Q: What surface of the target does this antibody Fv cover? The target is a phage-associated antirepressor from bacteria, possibly just one domain of it.

Target: MINEIKVGKNNLLVREVAKLASRYGVIIGEKRLWNILREWGLIFKNSTEPKQCGVDRGYFIVIEGFAQNGQYRFPFYTTRVTPKGQEYIINRIRLMDSEEFIIED

Starting Fv: VH: QVQLVQSGAEVKKPGSSVKVSCKASGYNFTMHDISWVRQAPGQGLEWMGRIDPKSGGTNYAQKFQGRVTITADKSTSTAYMELSSLRSEDTAVYYCARTIELLSGQLVLPYWGQGTTVTVSS VL: QSVLTQPPSASGTPGQRVTISCSGSSSNIGVKGANWYQQLPGTAPKLLIYDSDGPGRGVPDRFSGSKSGTSASLAISGLQSEDEADYYCAATDSKTGELVFGGGIKLTVL

This is the structural model for those sequences.
Amino acid sequence: MINEIKVGKNNLLVREVAKLASRYGVIIGEKRLWNILREWGLIFKNSTEPKQCGVDRGYFIVIEGFAQNGQYRFPFYTTRVTPKGQEYIINRIRLMDSEEFIIED
Amino acid sequence: QVQLVQSGAEVKKPGSSVKVSCKASGYNFTMHDISWVRQAPGQGLEWMGRIDPKSGGTNYAQKFQGRVTITADKSTSTAYMELSSLRSEDTAVYYCARTIELLSGQLVLPYWGQGTTVTVSS
Amino acid sequence: QSVLTQPPSASGTPGQRVTISCSGSSSNIGVKGANWYQQLPGTAPKLLIYDSDGPGRGVPDRFSGSKSGTSASLAISGLQSEDEADYYCAATDSKTGELVFGGGIKLTVL
């Protein structure tokens, strides 16, 4: 059983941000979104851990939870995207103006 | 490669009208508004209004309400700005710009035409 | 009088960090923040910063923006001679929906 502190539905998983983006004319999958965040220097390469600059700018929070394996409890960390981070990400992708992400009308 | 190409310079007499064109390419014309911004010699930027090319809906700055008409032709991907009852104060460079409304509701202008000089003199 | 207030000029030397200010109101910058445009002589403006801290397309990391209350700032680190230009802050007025600009600030690189 995983013990997890959730900030609420207004802090989203990166996967959920990718889904949200479609409401604003952006088609992007979760994997591609993680890679863009790394390219922007907001997430460490080969990781889901946000860099300090992303946390300091208020785009991400990290939620500590615990998993249990038998008698042992282990911490784990999950990255969430704040409402400010969601707006930043979606707006920045829209302003890249790449055909890769555009929904046809 | 988004591109906005405007019509050439115009010299006009007071009391007349001018119509400046803005031909868009490199994107789906109906997906983004077009704004018009002017700049008098040695002066700052002044937003005049915008059009949604899909619906034809417009939003004009109060200063220009009644004198400016912004239109769009979807078949040619061209927006137009017409300013009537011209005065010497209307001498300026007129820019078109592609408009994006951010999730915050902020209007931003990421792409601009080259500008069209309109000179109003007798 | 511009809706957004900027000092008329600023200067710096190559390599220096320069901060350019913009004062607005609770109906514009205070609600939604500011955007920044650079205008080189004889050219159309270019979007530098949106929503106070987002970089425009192709804008180098040495340009950064911030907001405090009803004021916004543009910072340019590692100042270069090609940064000599006019800089405009802009915001959307929440009451009218209009895009408003500051009067512009001429940055001179000495």

A: Mainly a helix carrying E87, Y88, I90, N91, R92, R94 and L95, along with Y24 and the loop residue D97. CDR-H3 and CDR-L2 supply most of the contacts. The structures are models, so every effect on binding is a prediction, not a measurement. Numbering is sequential along each chain; binder residues are marked VH or VL, and unmarked residues are the target's.

Q: Would you expect VH V108W to loosen the starting design's hold on the target?

A: Yes, the predicted hold is far looser. This CDR-H3 valine only grazes L95, and with tryptophan the complex cannot be modeled reliably. The large ring probably lacks room. The start remains the running best.

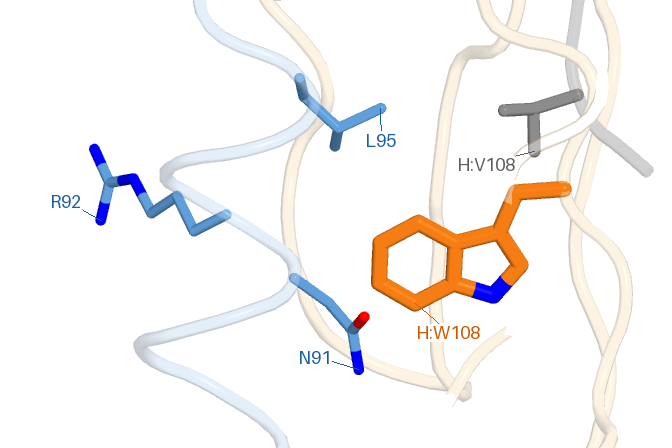
VH V108W beside N91, R92 and L95, with the old side chain gray, the new one orange and target residues blue. Dashes in these pictures mark polar contacts in a single prediction; the text goes by what most predictions agree on, which may be fewer bonds.

Q: Any binding penalty from VL D53I?

A: Yes, a predicted penalty. The aspartate, in CDR-L2, forms a salt bridge with K84. Isoleucine cannot pair with that charge, which may explain the loss, though the mutant's placement is uncertain.

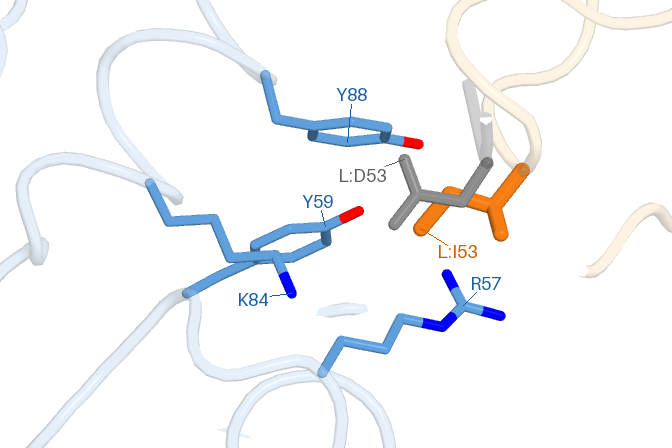
VL D53I with the target's R57, Y59, K84 and Y88.

Q: Consider VL G54I. Does it raise, lower, or preserve binding?

A: Raises it, in the model. The CDR-L2 glycine hardly reaches Y88, whereas isoleucine rests against it, plausibly burying more nonpolar surface. The binder also shifts: VH R98 loses its salt bridge to D97, and VH L103 its packing against N91 and R94. This mutant becomes the running best.

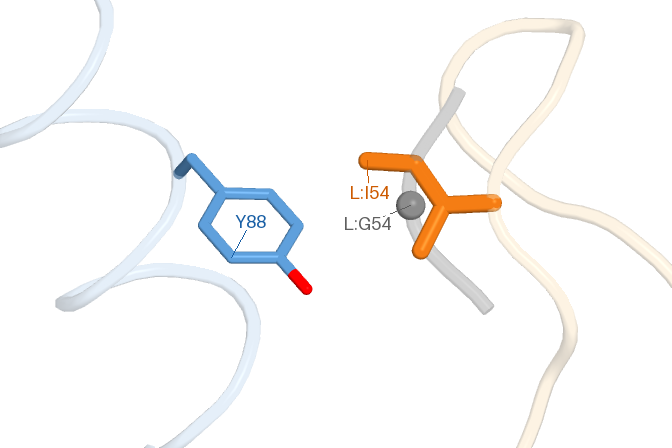
VL G54I beside Y88.

Q: Estimate whether VL Y50L improves, impairs, or maintains binding.

A: Likely impairs it severely. This framework tyrosine lies against L95, and the leucine mutant has no dependable docking geometry. Hydrophobicity alone seems insufficient without the ring's shape and reach.

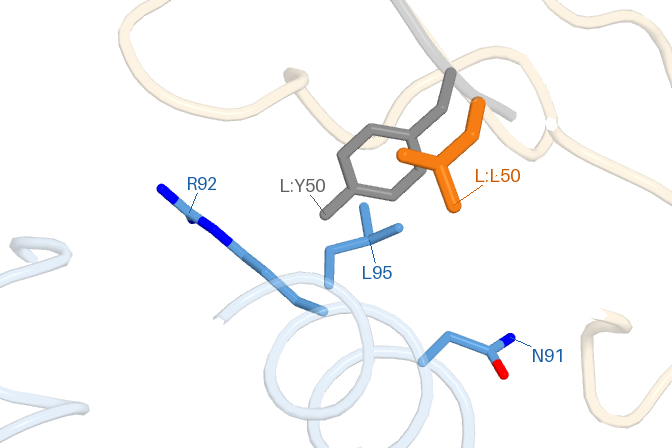
VL Y50L with N91, R92 and L95.

Q: Does VL I54S improve complementarity at the interface?

A: No, predicted binding worsens. Small, polar serine only brushes Y88, much as glycine does, which supports nonpolar packing as the source of isoleucine's advantage.

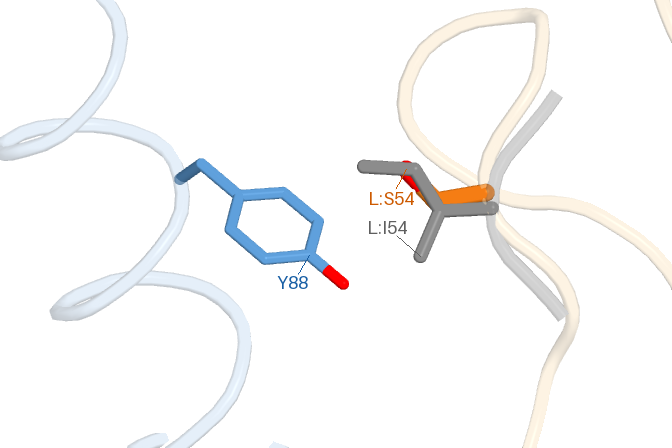
VL I54S beside Y88.

Q: Would you expect VL G56Y to loosen the hold?

A: No, it is predicted to tighten it. This CDR-L2 glycine has no consistent partner, while tyrosine reaches L95. Its ring probably helps shield that leucine from water. The substitution joins VL G54I in the running best.

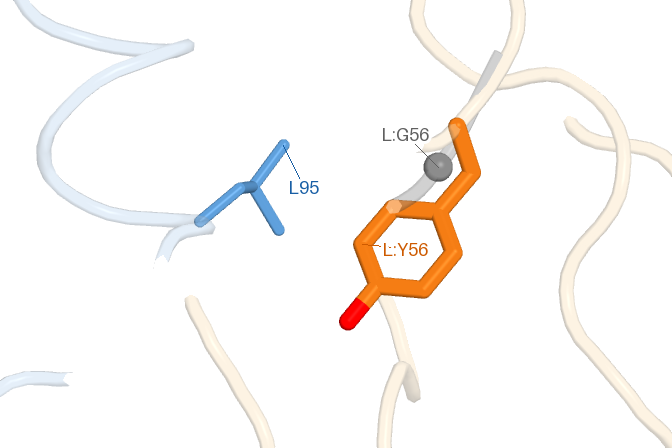
VL G56Y beside L95.

Q: Any binding penalty from VL P55R?

A: None predicted, and no bonus either. This CDR-L2 proline meets Y88 in the starting design but has no lasting contact in the running best. Arginine finds none either, although the binder shifts. Proline stays.

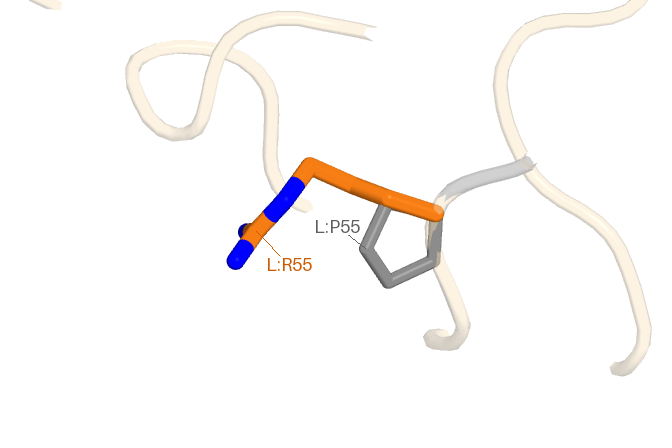
VL P55R, with the old binder overlaid on the new pose and no target residue close enough to draw.

Q: Consider VH Y111Q. Does it raise, lower, or preserve binding?

A: Preserves it, as modeled. In this background, both tyrosine and glutamine at this CDR-H3 position merely skim D97, so there seems little to lose. The running best keeps tyrosine.

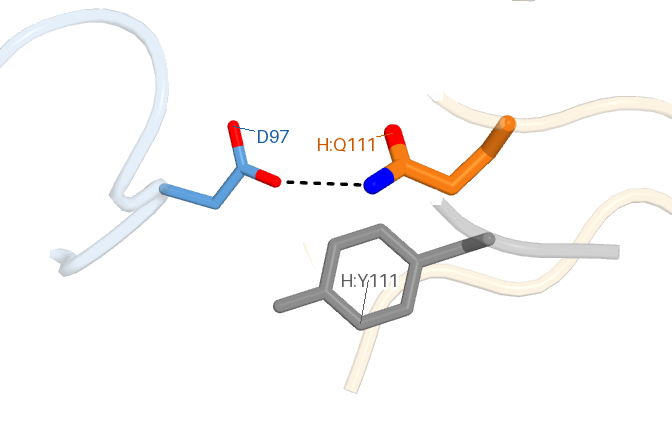
VH Y111Q beside D97.

Q: Estimate whether VH I100N improves, impairs, or maintains binding.

A: Likely improves it. The CDR-H3 isoleucine sits against R94 and L95, while asparagine keeps only L95. A polar side chain might suit the neighborhood of charged R94, but the contacts do not explain the gain. The substitution is carried into the running best.

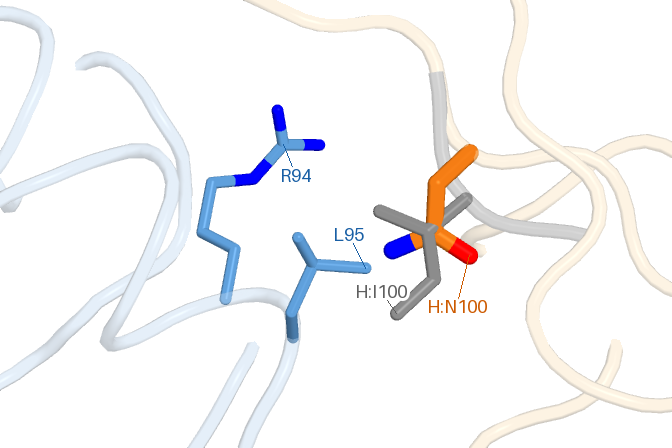
VH I100N with R94 and L95.

Q: Does VL I54V improve complementarity?

A: No, predicted binding is essentially unchanged. Valine is a carbon smaller yet still nestles against Y88. Set beside glycine and serine, this suggests that a branched nonpolar side chain is what counts. Isoleucine stays.

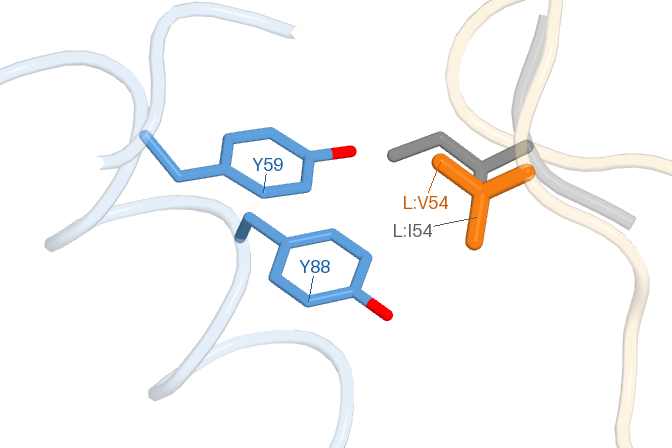
VL I54V with Y59 and Y88.

Q: Would you expect VL Y56R to loosen the hold?

A: Yes, the modeled hold loosens. Arginine gives up tyrosine's contact with L95 and finds no stable replacement, and VH L103 loses its contact with V7. A flexible, charged side chain is probably a poor cover for leucine.

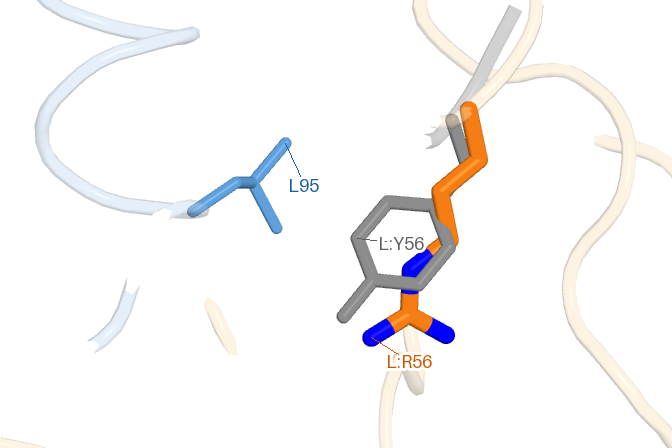
VL Y56R beside L95.

Q: Any binding penalty from VH R98W?

A: Yes, a large one is predicted. In the running best, this CDR-H3 arginine again forms a salt bridge with D97. Tryptophan leans on L95 instead, and its neighbors rearrange. VH L102 and VH V108 gain contact with L95, and VH N100 gains a hydrogen bond to the backbone of R94. Meanwhile VH P110 and VL Y56 come off L95, and VL R57 loses its hydrogen bond to that residue's backbone. The new contacts apparently cannot repay the lost charge pair and the disruption around L95.

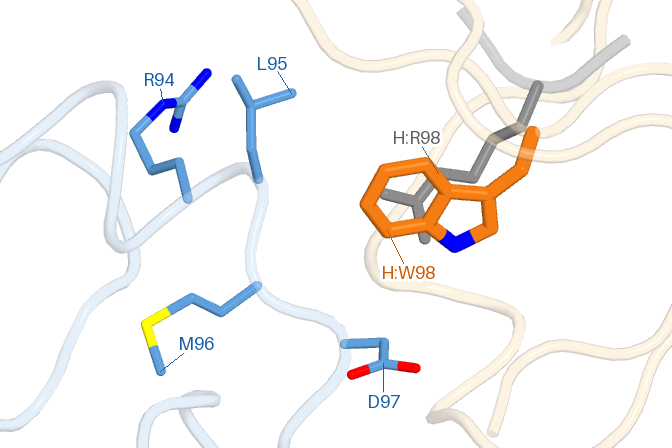
VH R98W with R94, L95, M96 and D97.

Q: Consider VH T30L. Does it raise, lower, or preserve binding?

A: The prediction is that it preserves it. The CDR-H1 threonine hydrogen-bonds to D105, and leucine makes no persistent contact. That bond, at the very end of the target sequence, may be too exposed to water to matter much. Threonine stays.

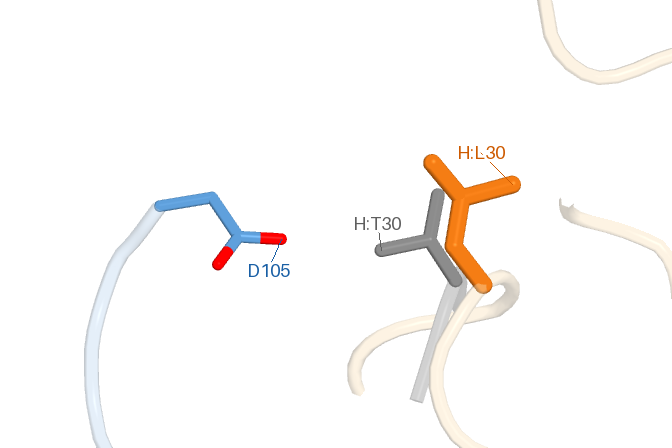
VH T30L beside D105.

Q: Estimate whether VH L102Y improves, impairs, or maintains binding.

A: Likely impairs it greatly. The CDR-H3 leucine fits against N91, and the mutant cannot be placed on the target with confidence. The longer, rigid tyrosine may crowd the helix.

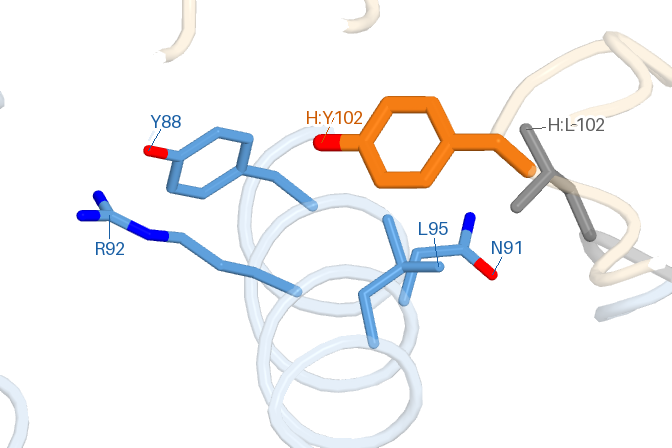
VH L102Y with Y88, N91, R92 and L95.

Q: Does VH L103A improve complementarity?

A: No, computed binding is far worse. This CDR-H3 leucine tucks among V7, Y24, E87 and I90, while its backbone hydrogen-bonds to N91. With alanine, no convincing bound arrangement emerges. A lone methyl group presumably leaves that largely nonpolar pocket unfilled.

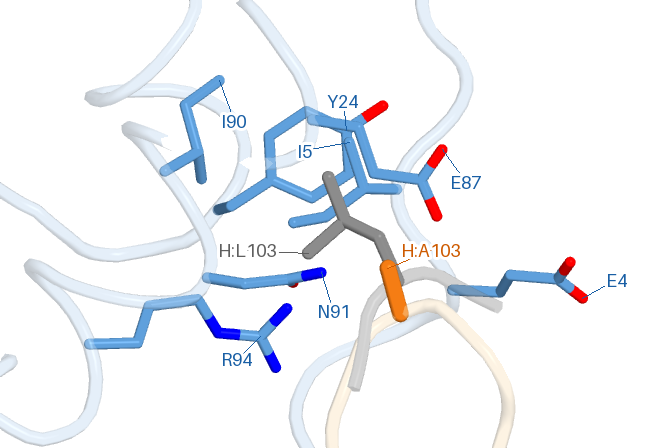
VH L103A with target residues including Y24, E87, I90 and N91.

Q: Would you expect VH M31I to loosen the hold?

A: No, the expected hold is about the same. Methionine and isoleucine at this CDR-H1 position both lie against I103, so one hydrophobic contact replaces another. Methionine stays.

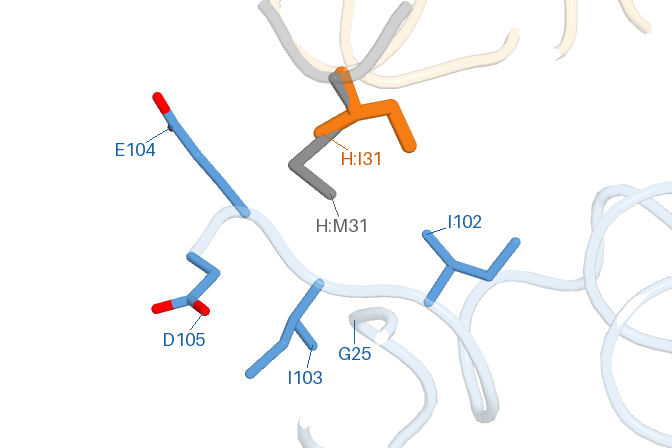
VH M31I with G25, I102, I103, E104 and D105.

Q: Any binding penalty from VH M31N?

A: Neither a penalty nor a bonus is predicted. Asparagine leaves I103 and only grazes I102 and D105. Since all three side chains fare alike, the I103 contact appears dispensable. The running best is unchanged.

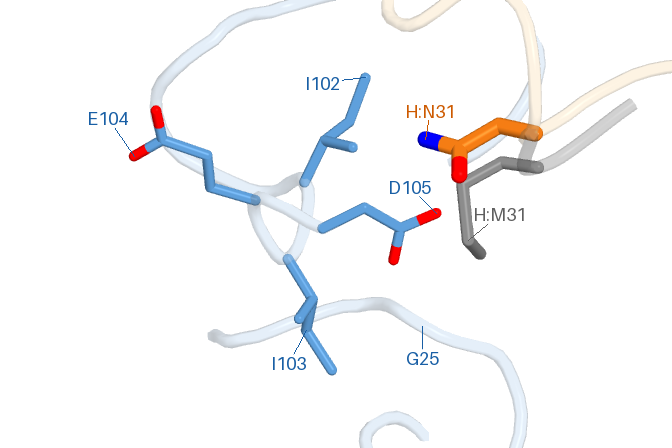
VH M31N with G25, I102, I103, E104 and D105.

Q: Consider VH L103D. Does it raise, lower, or preserve binding?

A: Lowers it sharply, by prediction. Leucine's fit among V7, Y24, E87 and I90 gives way to a complex too uncertain to interpret. Aspartate would bring a negative charge into nonpolar surroundings next to E87, which is probably costly on both counts.

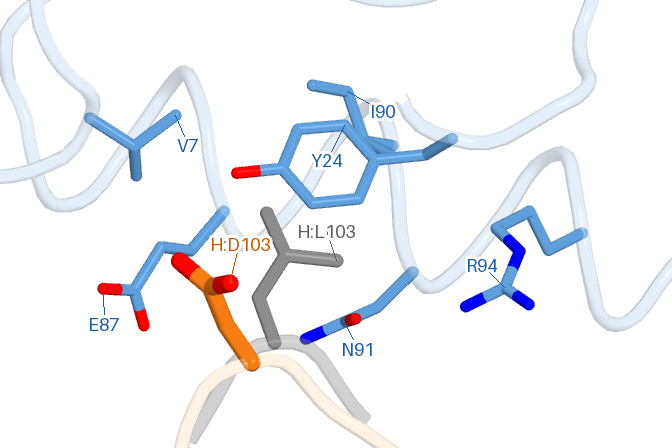
VH L103D overlaid on the earlier design's pose, with V7, Y24, E87, I90, N91 and R94.

Q: Which design ranks best overall?

A: The one combining VL G54I, VL G56Y and VH I100N. It is predicted to bind far better than the start, and its interface is modeled with confidence.

Its sequence: VH: QVQLVQSGAEVKKPGSSVKVSCKASGYNFTMHDISWVRQAPGQGLEWMGRIDPKSGGTNYAQKFQGRVTITADKSTSTAYMELSSLRSEDTAVYYCARTNELLSGQLVLPYWGQGTTVTVSS VL: QSVLTQPPSASGTPGQRVTISCSGSSSNIGVKGANWYQQLPGTAPKLLIYDSDIPYRGVPDRFSGSKSGTSASLAISGLQSEDEADYYCAATDSKTGELVFGGGIKLTVL

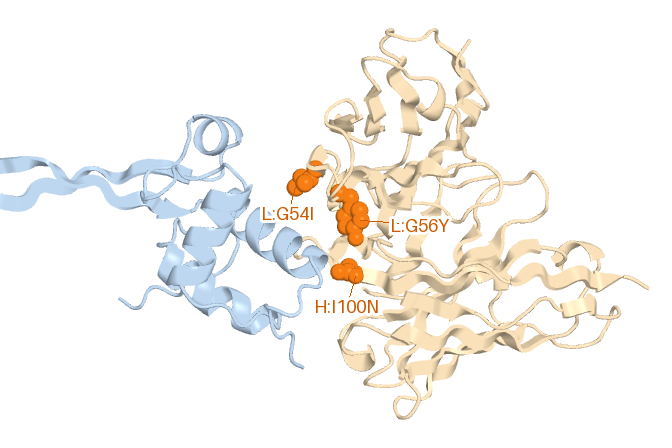
The whole final complex, with the target pale blue, the binder pale orange and side chains that differ from the start as orange spheres.

Q: So what does this target want from a binder?

A: The predictions favor well-sized, mostly nonpolar contacts along the helix. VH L103 fills the pocket by Y24 and I90, VH L102 meets N91, and isoleucine or valine at VL 54 covers Y88. Around L95 they favor tyrosines at VL 50 and VL 56, accompanied by VH P110 and a hydrogen bond from VL R57. Asparagine outranks isoleucine at VH 100, for unclear reasons. They also favor keeping VH R98, opposite D97, and VL D53, although the latter's salt bridge is absent from the final model.

They disfavor bulky aromatics at VH 98, VH 102 and VH 108, a tiny or acidic residue at VH 103, leucine at VL 50, glycine or serine at VL 54, and glycine or arginine at VL 56. VH 30, VH 31, VH 111 and VL 55 tolerate the substitutions tried, so a contact visible in a model does not always carry the interface.